Scientist: The target is a DUF3108 domain-containing protein from Methanocella, possibly just one domain of it: MLASGCVSGMQGSPYANATPGKKLYDLGNASQWAYAVNMSANETSSEWNMTVHNYAGSPRHMVIHTSGNGMDIIYDVWWNQTTYRVERMHANGSIGDYYQDHDVSPLQIQTLPDTGLNYYFVPFQPIRTVTARGPDGSMANLTVYAATDNQGFTVAYWIHPAVPVPAKILMSTRDFNITMMLTDYKQGPPLPPI

The starting nanobody, numbered sequentially along its chain, is: QVQLVESGGGLVQAGGSLRLSCAASERIFRNYLMGWFRQAPGKEREFVAAISRRGDLTDYADSVKGRFTISRDNNKNTISLQMNSLKPEDTAVYYCAAFFVFFGTYYDKFVHHWGQGTQVTVSS

Modelled complex:
């Protein structure tokens, strides 16, 4: 069973009976990272950027800046380092003509597969390796891990041995694909609390 | 092929009420969040309301909180929007939508299926 808040804005946690998943990366090893995000659905394609600053503390704190495609939003995400759950999220910024400055609703929080926090219990399986150039210019084998639920929703991660966060993330249904490609990162412990 | 069909729009006096309905195919109804967006003349499409697949969580745009109520009927594969205390600024084409919420955002570019829309006009 794919345990997740990543399908259809999930109601309460499916984790009660889930087998603990493999930890594919460790947020304690990265202070900042960025993704180029592409979403394709039917005949349309949308692109934007996402930058994460990762702060230490209790609760843990991430600052996510989403920009492009009519968005310019900063999310503050406070998450519990023991349960891996998001405790609070705040959105500040704009989408098209509309400005937002409010805490994000529980329904919206359930749909945050991109933080990695909801995937802690997902039983990902290694499905293949691919060869790719790493940050030092050398070639390495990336291991691709994937999980698919009983409704055909797939999440896949490309894990590079020298990179502290996934090099690529795919979220896919029969109706759409979202691809997140790592464009920048800084290795090291989380930033000091703000 | 049309997979979401709205009904219930029309002309109403300010302060009045309307109830919109949207019928969906079983596949869409089971697999997506369902909700409503609207587009006023000269404006971008904006989020109005969403309901979780189980119906236990709802969310609303600030401009409609307390006046609008979204509900779902899993036996009929429908969602409804009860709109009370209507104002002229609620005048718009209302679209039924099936979508996912990504990155904590209700954005029309994340909508995978749209209805054809139904006009709501609120006269002063």

Colleague: All structures and outcomes here are computed, not measured, with each effect inferred by comparing predicted interfaces.

Scientist: The first step changes binder phenylalanine 103 to leucine and glycine 104 to glutamate, in CDR3. Phe103 lies against the target's Val37, Trp48, Met50, Asp114 and Met180, and the two backbones hydrogen-bond to its Tyr75 and Gln108, respectively. What happens?

Colleague: The pair is predicted to be damaging, and the variant cannot be placed reliably. A smaller side chain may underfill that largely hydrophobic patch, or glutamate may crowd the loop. The starting design remains our template, the best so far.

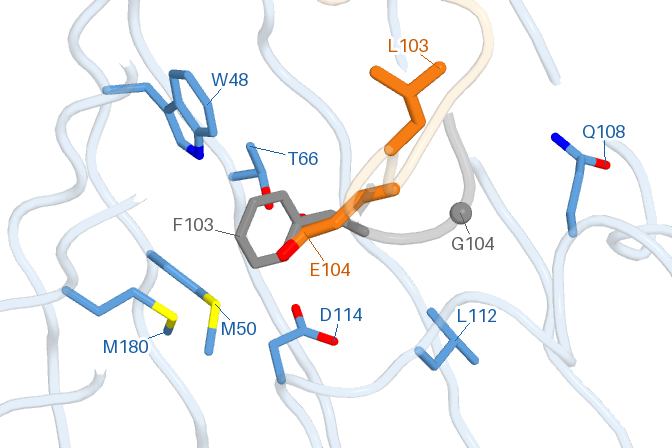
Phenylalanine 103 to leucine and glycine 104 to glutamate, overlaid on the template's pose near target Trp48 and Gln108, with old side chains gray, new ones orange and target residues blue. These views use one predicted model apiece and draw its polar contacts as dashes; only those that persist from model to model count as bonds in the text.

Scientist: What about serine 52 to tyrosine, in CDR2, with glycine 104 to arginine? Ser52 only grazes target Leu107, while Gly104 has that bond to Gln108.

Colleague: This is predicted to be severely damaging, leaving the binding mode uncertain. Both changes add considerable bulk, perhaps more than there is room for.

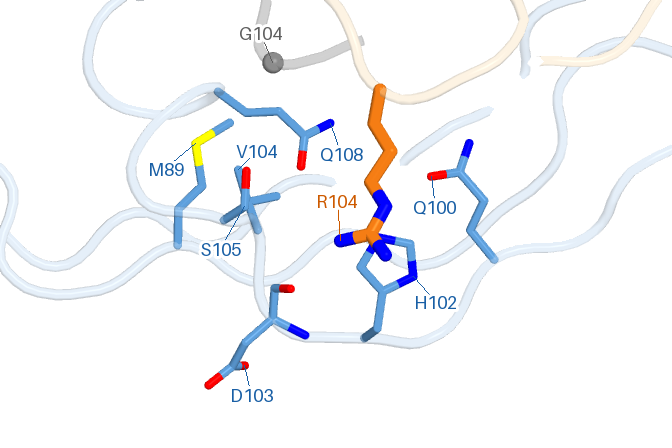
Glycine 104 to arginine, overlaid on the template's pose near target His102 and Gln108.

Scientist: Take phenylalanine 100 to arginine, phenylalanine 103 to proline and histidine 112 to methionine. Binder Phe100 and His112 both rest on target Phe176, and Phe103 occupies the Trp48 patch.

Colleague: Together they are predicted to be highly damaging, with no dependable placement. Three aromatic rings disappear and proline constrains the backbone, so several causes are plausible.

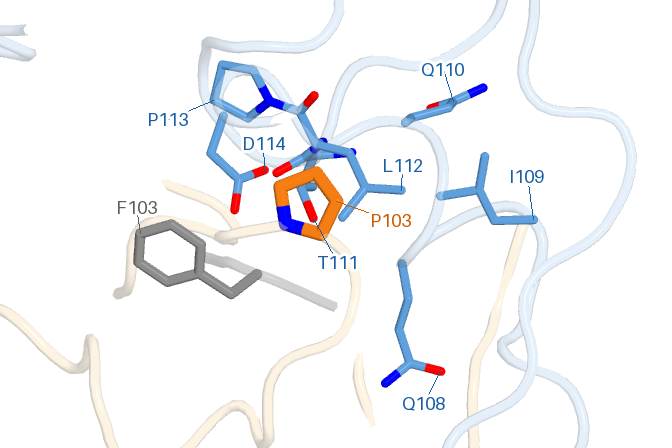
Phenylalanine 103 to proline, overlaid on the template's pose beside target Thr111, Leu112 and Pro113.

Scientist: And aspartate 56 to leucine? That CDR2 residue has no consistent contact with the target.

Colleague: It is predicted to be damaging. Leucine finds no partner either, but the binder shifts, losing its Val101 side-chain contact with target Thr111 while gaining contacts at target Tyr75 and Ala41. The effect seems indirect, and the contacts do not really explain it.

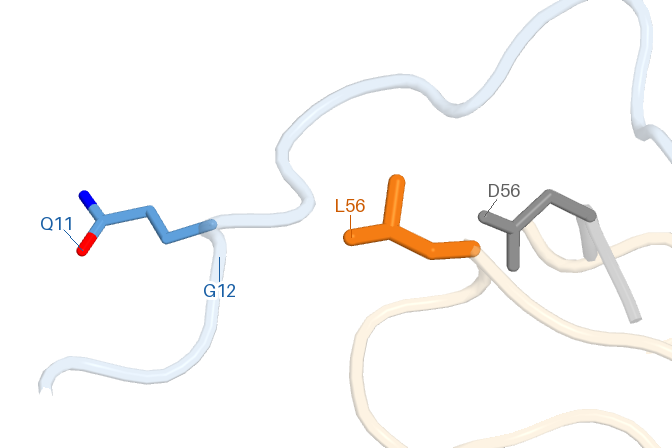
Aspartate 56 to leucine, with target Gln11 and Gly12.

Scientist: In CDR3, Lys109 lies against target Asn69 and hydrogen-bonds to it. How does lysine 109 to phenylalanine fare?

Colleague: That change is predicted to be damaging. The ring only brushes Asn69 and cannot supply the hydrogen bond. This loss may outweigh the contacts that the shifted binder gains with target Trp48, Tyr75 and Gln110.

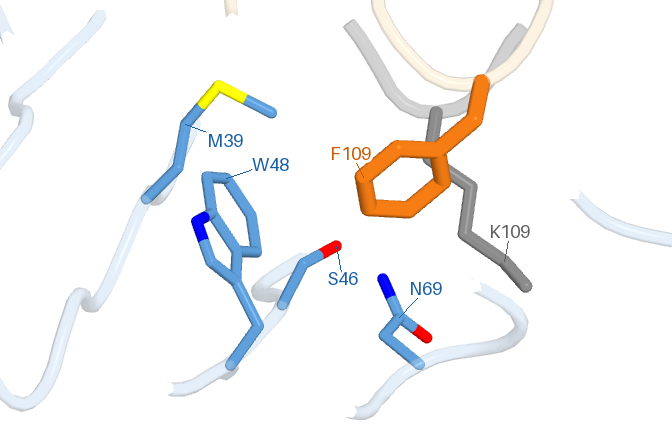
Lysine 109 to phenylalanine, with target Trp48 and Asn69.

Scientist: What of threonine 58 to arginine, in CDR2, where threonine just skims target Leu107?

Colleague: Arginine is predicted to be tolerated, with no real difference, so the template stays. It too skims Leu107, and binder Phe102 picks up target Met39. The side chain at 58 probably contributes little.

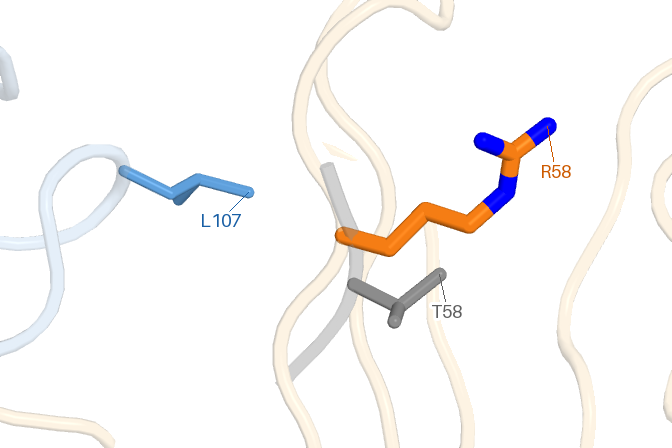
Threonine 58 to arginine, with target Leu107.

Scientist: Consider asparagine 31 to leucine, in CDR1, with arginine 53 to serine, in CDR2. Asn31 touches target Gln151, and Arg53 hydrogen-bonds to it.

Colleague: The combination is predicted to be tolerated, though not kept. The binder moves, Leu31 meets target Asp175, and Ser53 bonds to the target's Gln11 backbone. Binder Tyr32 loses its bond to Asp175, so gains and losses may roughly cancel.

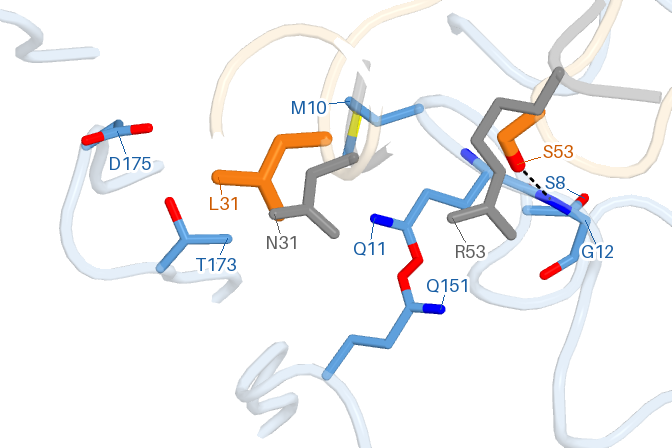
Asparagine 31 to leucine and arginine 53 to serine, with target Gln11, Gln151 and Asp175.

Scientist: Then valine 101 to serine? This CDR3 valine contacts target Gln108 and Thr111, and its backbone bonds to Thr111.

Colleague: Serine is predicted to be tolerated, and the template is unchanged. Despite a shift, it keeps both the backbone bond and the contact with Thr111, suggesting that valine's side chain adds little.

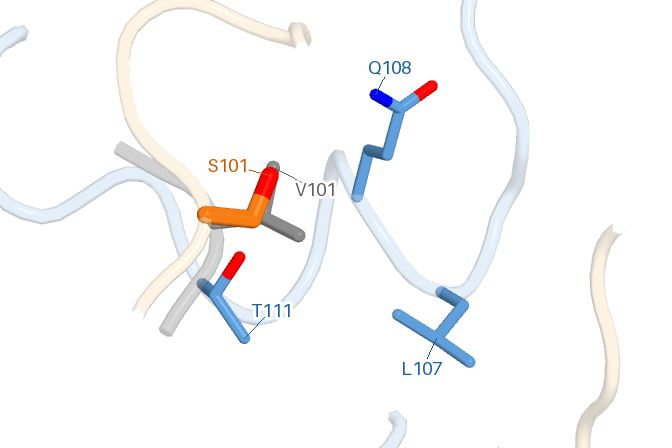
Valine 101 to serine, with target Gln108 and Thr111.

Scientist: Suppose we change valine 101 to phenylalanine and phenylalanine 110 to leucine. Val101 sits by target Thr111, and Phe110 lies against target Met39, Trp48 and Met71.

Colleague: This pair is predicted to be advantageous and becomes the template. The binder repositions, with Phe101 reaching target Thr111, Leu112, Phe176 and Ile178, while Leu110 only grazes target Ile95. Binder Phe103 gains target Met71, and binder Thr105 bonds to target Tyr98. The new ring may fill hydrophobic space that valine cannot reach, though the smaller residue at 110 could also help the loop settle.

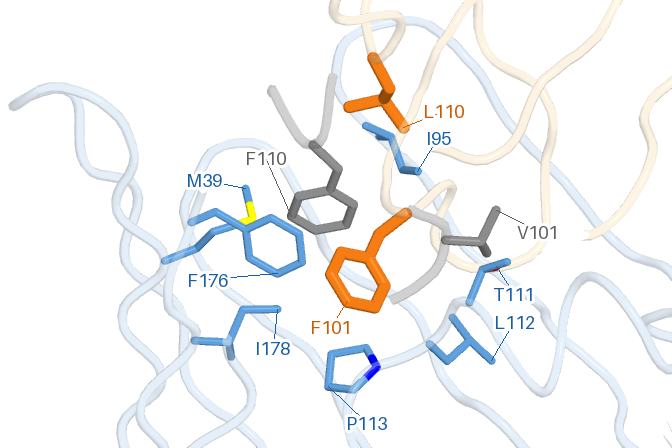
Valine 101 to phenylalanine and phenylalanine 110 to leucine, with target Ile95, Leu112, Phe176 and Ile178.

Scientist: What does phenylalanine 103 to leucine do alone? The ring now contacts target Trp48, Met71, Ile95 and Pro113, with backbone bonds to Tyr75 and Gln100.

Colleague: Even alone it is predicted to be damaging. Leucine keeps Trp48, Met71 and Tyr75 but loses the rest, and binder Thr105 lets go of target Tyr98. The pocket seems to need a ring's breadth as well as hydrophobicity.

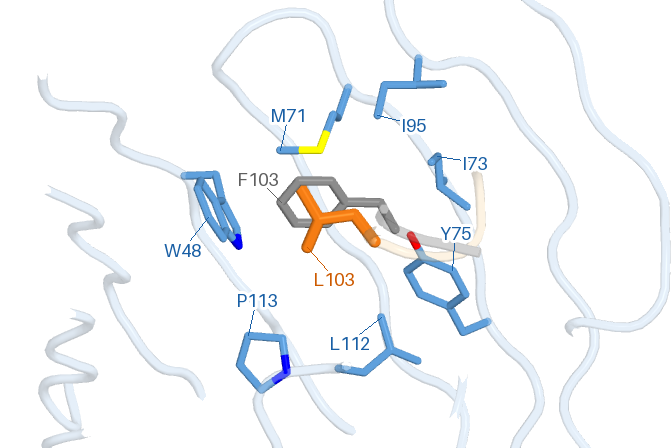
Phenylalanine 103 to leucine, with target Trp48, Met71, Ile95 and Pro113.

Scientist: How about threonine 58 to isoleucine with aspartate 59 to glutamate? Thr58 skims target Leu107, and Asp59 hydrogen-bonds to target Ser105.

Colleague: The step is predicted to be very damaging, and no clear arrangement emerges. Since position 58 accepts arginine, I suspect that the longer glutamate misplaces the bond to Ser105, but isoleucine is not ruled out.

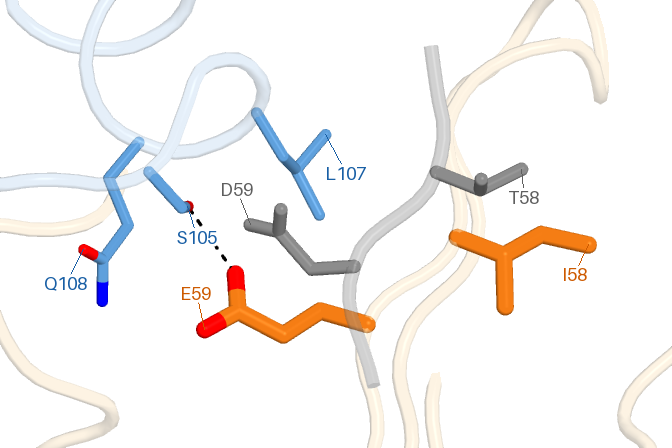
Threonine 58 to isoleucine and aspartate 59 to glutamate, with target Ser105 and Leu107.

Scientist: Now take arginine 27 to glutamine, in CDR1, and tyrosine 106 to glutamate, in CDR3. Arg27 touches target Asp175 but is near the like-charged Arg174, and Tyr106 rests on target Gln108.

Colleague: These are predicted to be strongly damaging, with the complex left ill-defined. Any relief from repulsion may be outweighed by losing the attraction to Asp175, or by trading a ring for a charge beside Gln108.

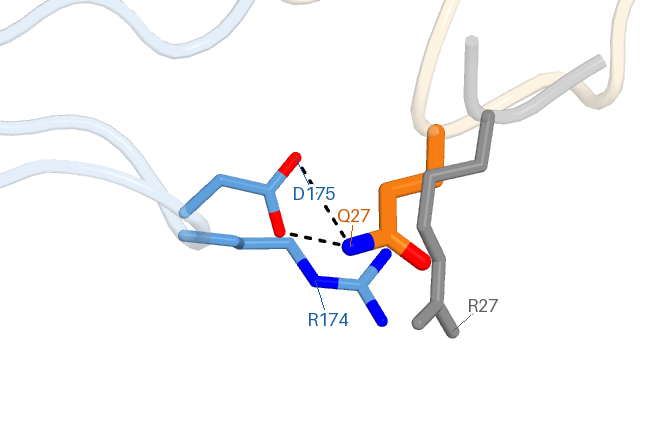
Arginine 27 to glutamine, with target Arg174 and Asp175.

Scientist: What about phenylalanine 29 to tyrosine and arginine 30 to serine, in CDR1, plus isoleucine 51 to leucine, in CDR2? Phe29 has no stable target contact, Arg30 brushes target Asn150 and Gln151, and Ile51 brushes target Leu107.

Colleague: The trio is predicted to be advantageous, and all three enter the template. Tyr29 still has no partner, Ser30 grazes Gln151, and Leu51 grazes Leu107. Elsewhere, binder Tyr32 gains target Phe176 as Phe101 leaves it, and binder Phe100 gains target Thr173. The loops may sit better, but the changed residues' own contacts do not explain the gain.

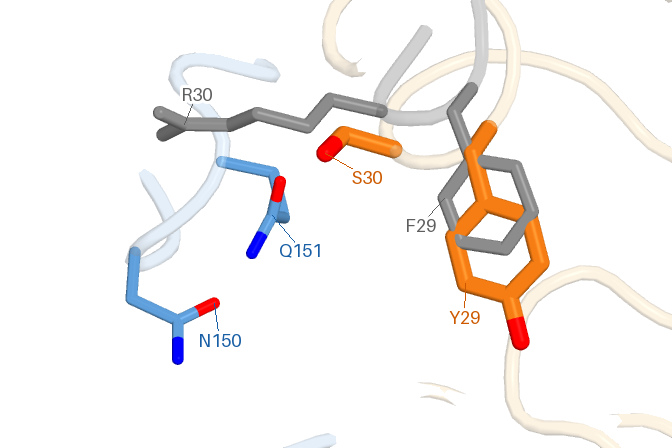
Arginine 30 to serine and phenylalanine 29 to tyrosine, with target Asn150 and Gln151.

Scientist: Consider tyrosine 106 to leucine with tyrosine 107 to phenylalanine. Tyr106 rests on target Gln108, while Tyr107 lies against target Ile95 and Tyr98 and hydrogen-bonds to Asp97.

Colleague: That is predicted to be severely damaging. Neither replacement holds a target contact, and binder Phe101 loses target Met39 and Leu112. Removing the ring at 106, the hydroxyl at 107, or both, probably loosens CDR3 more widely.

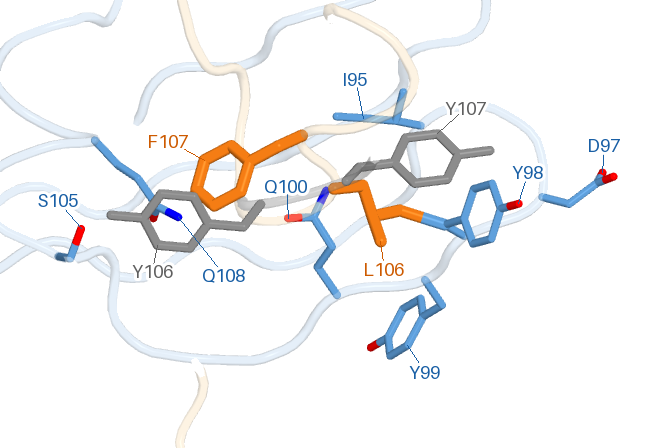
Tyrosine 106 to leucine and tyrosine 107 to phenylalanine, with target Asp97, Tyr98 and Gln108.

Scientist: And phenylalanine 101 to valine with histidine 112 to methionine? Phe101 contacts target Met39, Thr111, Leu112 and Ile178, and His112 leans on target Phe176.

Colleague: The pair is predicted to be highly damaging. Valine only skims target Thr111 and Pro113, and methionine skims Ala41 and Phe176. Binder Tyr32 and Phe100 also lose their recently gained contacts. This fits a need for bulk at 101, although methionine may share the blame.

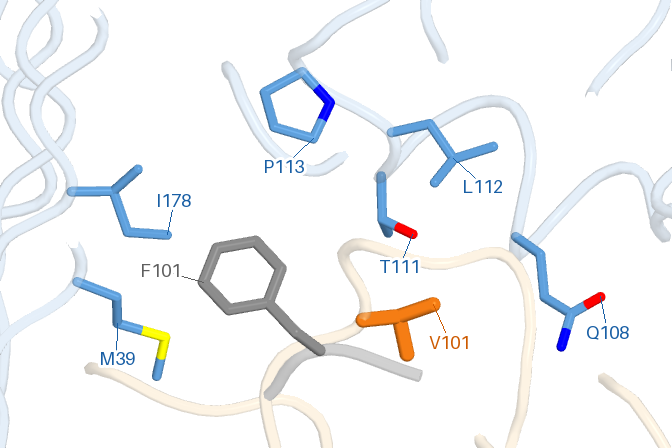
Phenylalanine 101 to valine, with target Met39, Thr111, Leu112 and Ile178.

Scientist: In CDR3, Phe102 lies against target Thr111. What follows from phenylalanine 102 to leucine?

Colleague: Leucine is predicted to be advantageous and joins the template. It keeps that contact and adds a backbone-to-backbone hydrogen bond with Thr111. The backbones of binder Phe103 and Gly104 now bond to Thr111 too, and binder Phe101 reaches target Met171. The smaller side chain probably lets the loop draw closer.

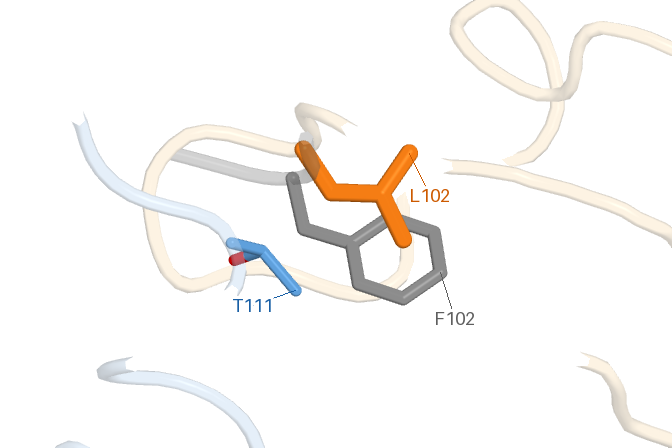
Phenylalanine 102 to leucine, with target Thr111.

Scientist: What about aspartate 59 to glutamine with histidine 112 to tyrosine? Asp59 bonds to target Ser105 and touches Leu107, and His112 leans on target Phe176.

Colleague: They are predicted to be very damaging, and the binder's position becomes uncertain. Glutamine, like glutamate, may be too long at 59, or tyrosine may fit poorly beside Phe176.

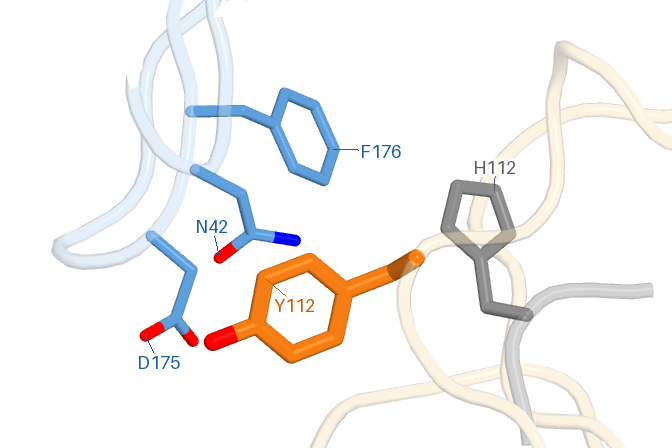
Histidine 112 to tyrosine, with target Asn42, Asp175 and Phe176.

Scientist: Which design comes out best overall?

Colleague: The one carrying Tyr29, Ser30, Leu51, Phe101, Leu102 and Leu110. Its interface is confidently modelled and predicted to be far better than the starting one: QVQLVESGGGLVQAGGSLRLSCAASERIYSNYLMGWFRQAPGKEREFVAALSRRGDLTDYADSVKGRFTISRDNNKNTISLQMNSLKPEDTAVYYCAAFFFLFGTYYDKLVHHWGQGTQVTVSS

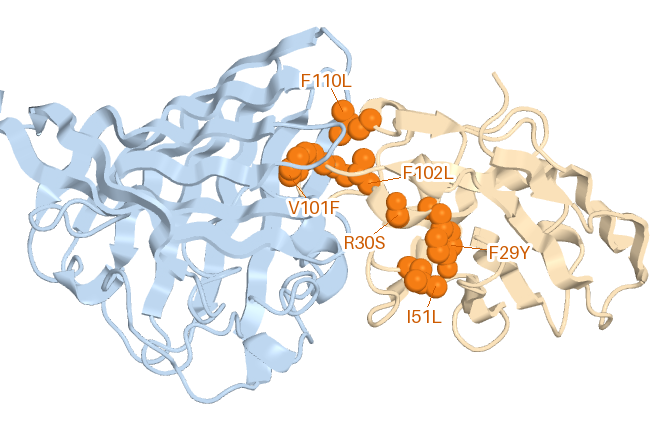
The whole final complex, with the target pale blue, the binder pale orange and side chains that differ from the start as orange spheres.

Scientist: So what does this target want from a binder?

Colleague: The predictions favor a hydrophobic CDR3 with its backbone close to target Thr111. That means phenylalanine at 103 for the target's Trp48, Met71, Ile95 and Pro113, and leucine rather than phenylalanine at 102. A ring at 101, introduced alongside Leu110, reaches the target's Met39, Leu112, Met171 and Ile178.

Around that core, they favor keeping binder Gly104, Tyr106 against target Gln108, Tyr107 bonded to target Asp97, and Phe100 and His112 against target Phe176. The polar anchors include binder Asp59 to target Ser105 and binder Arg27 to target Asp175. These residues change only in combinations, so their individual importance is less certain.

The predictions argue against shrinking 103, adding large charged side chains at 104, lengthening 59, or replacing Asp56 with leucine or Lys109 with phenylalanine. On this target, they favor hydrophobic bulk where it fills a pocket and smaller side chains where the backbone needs to come close.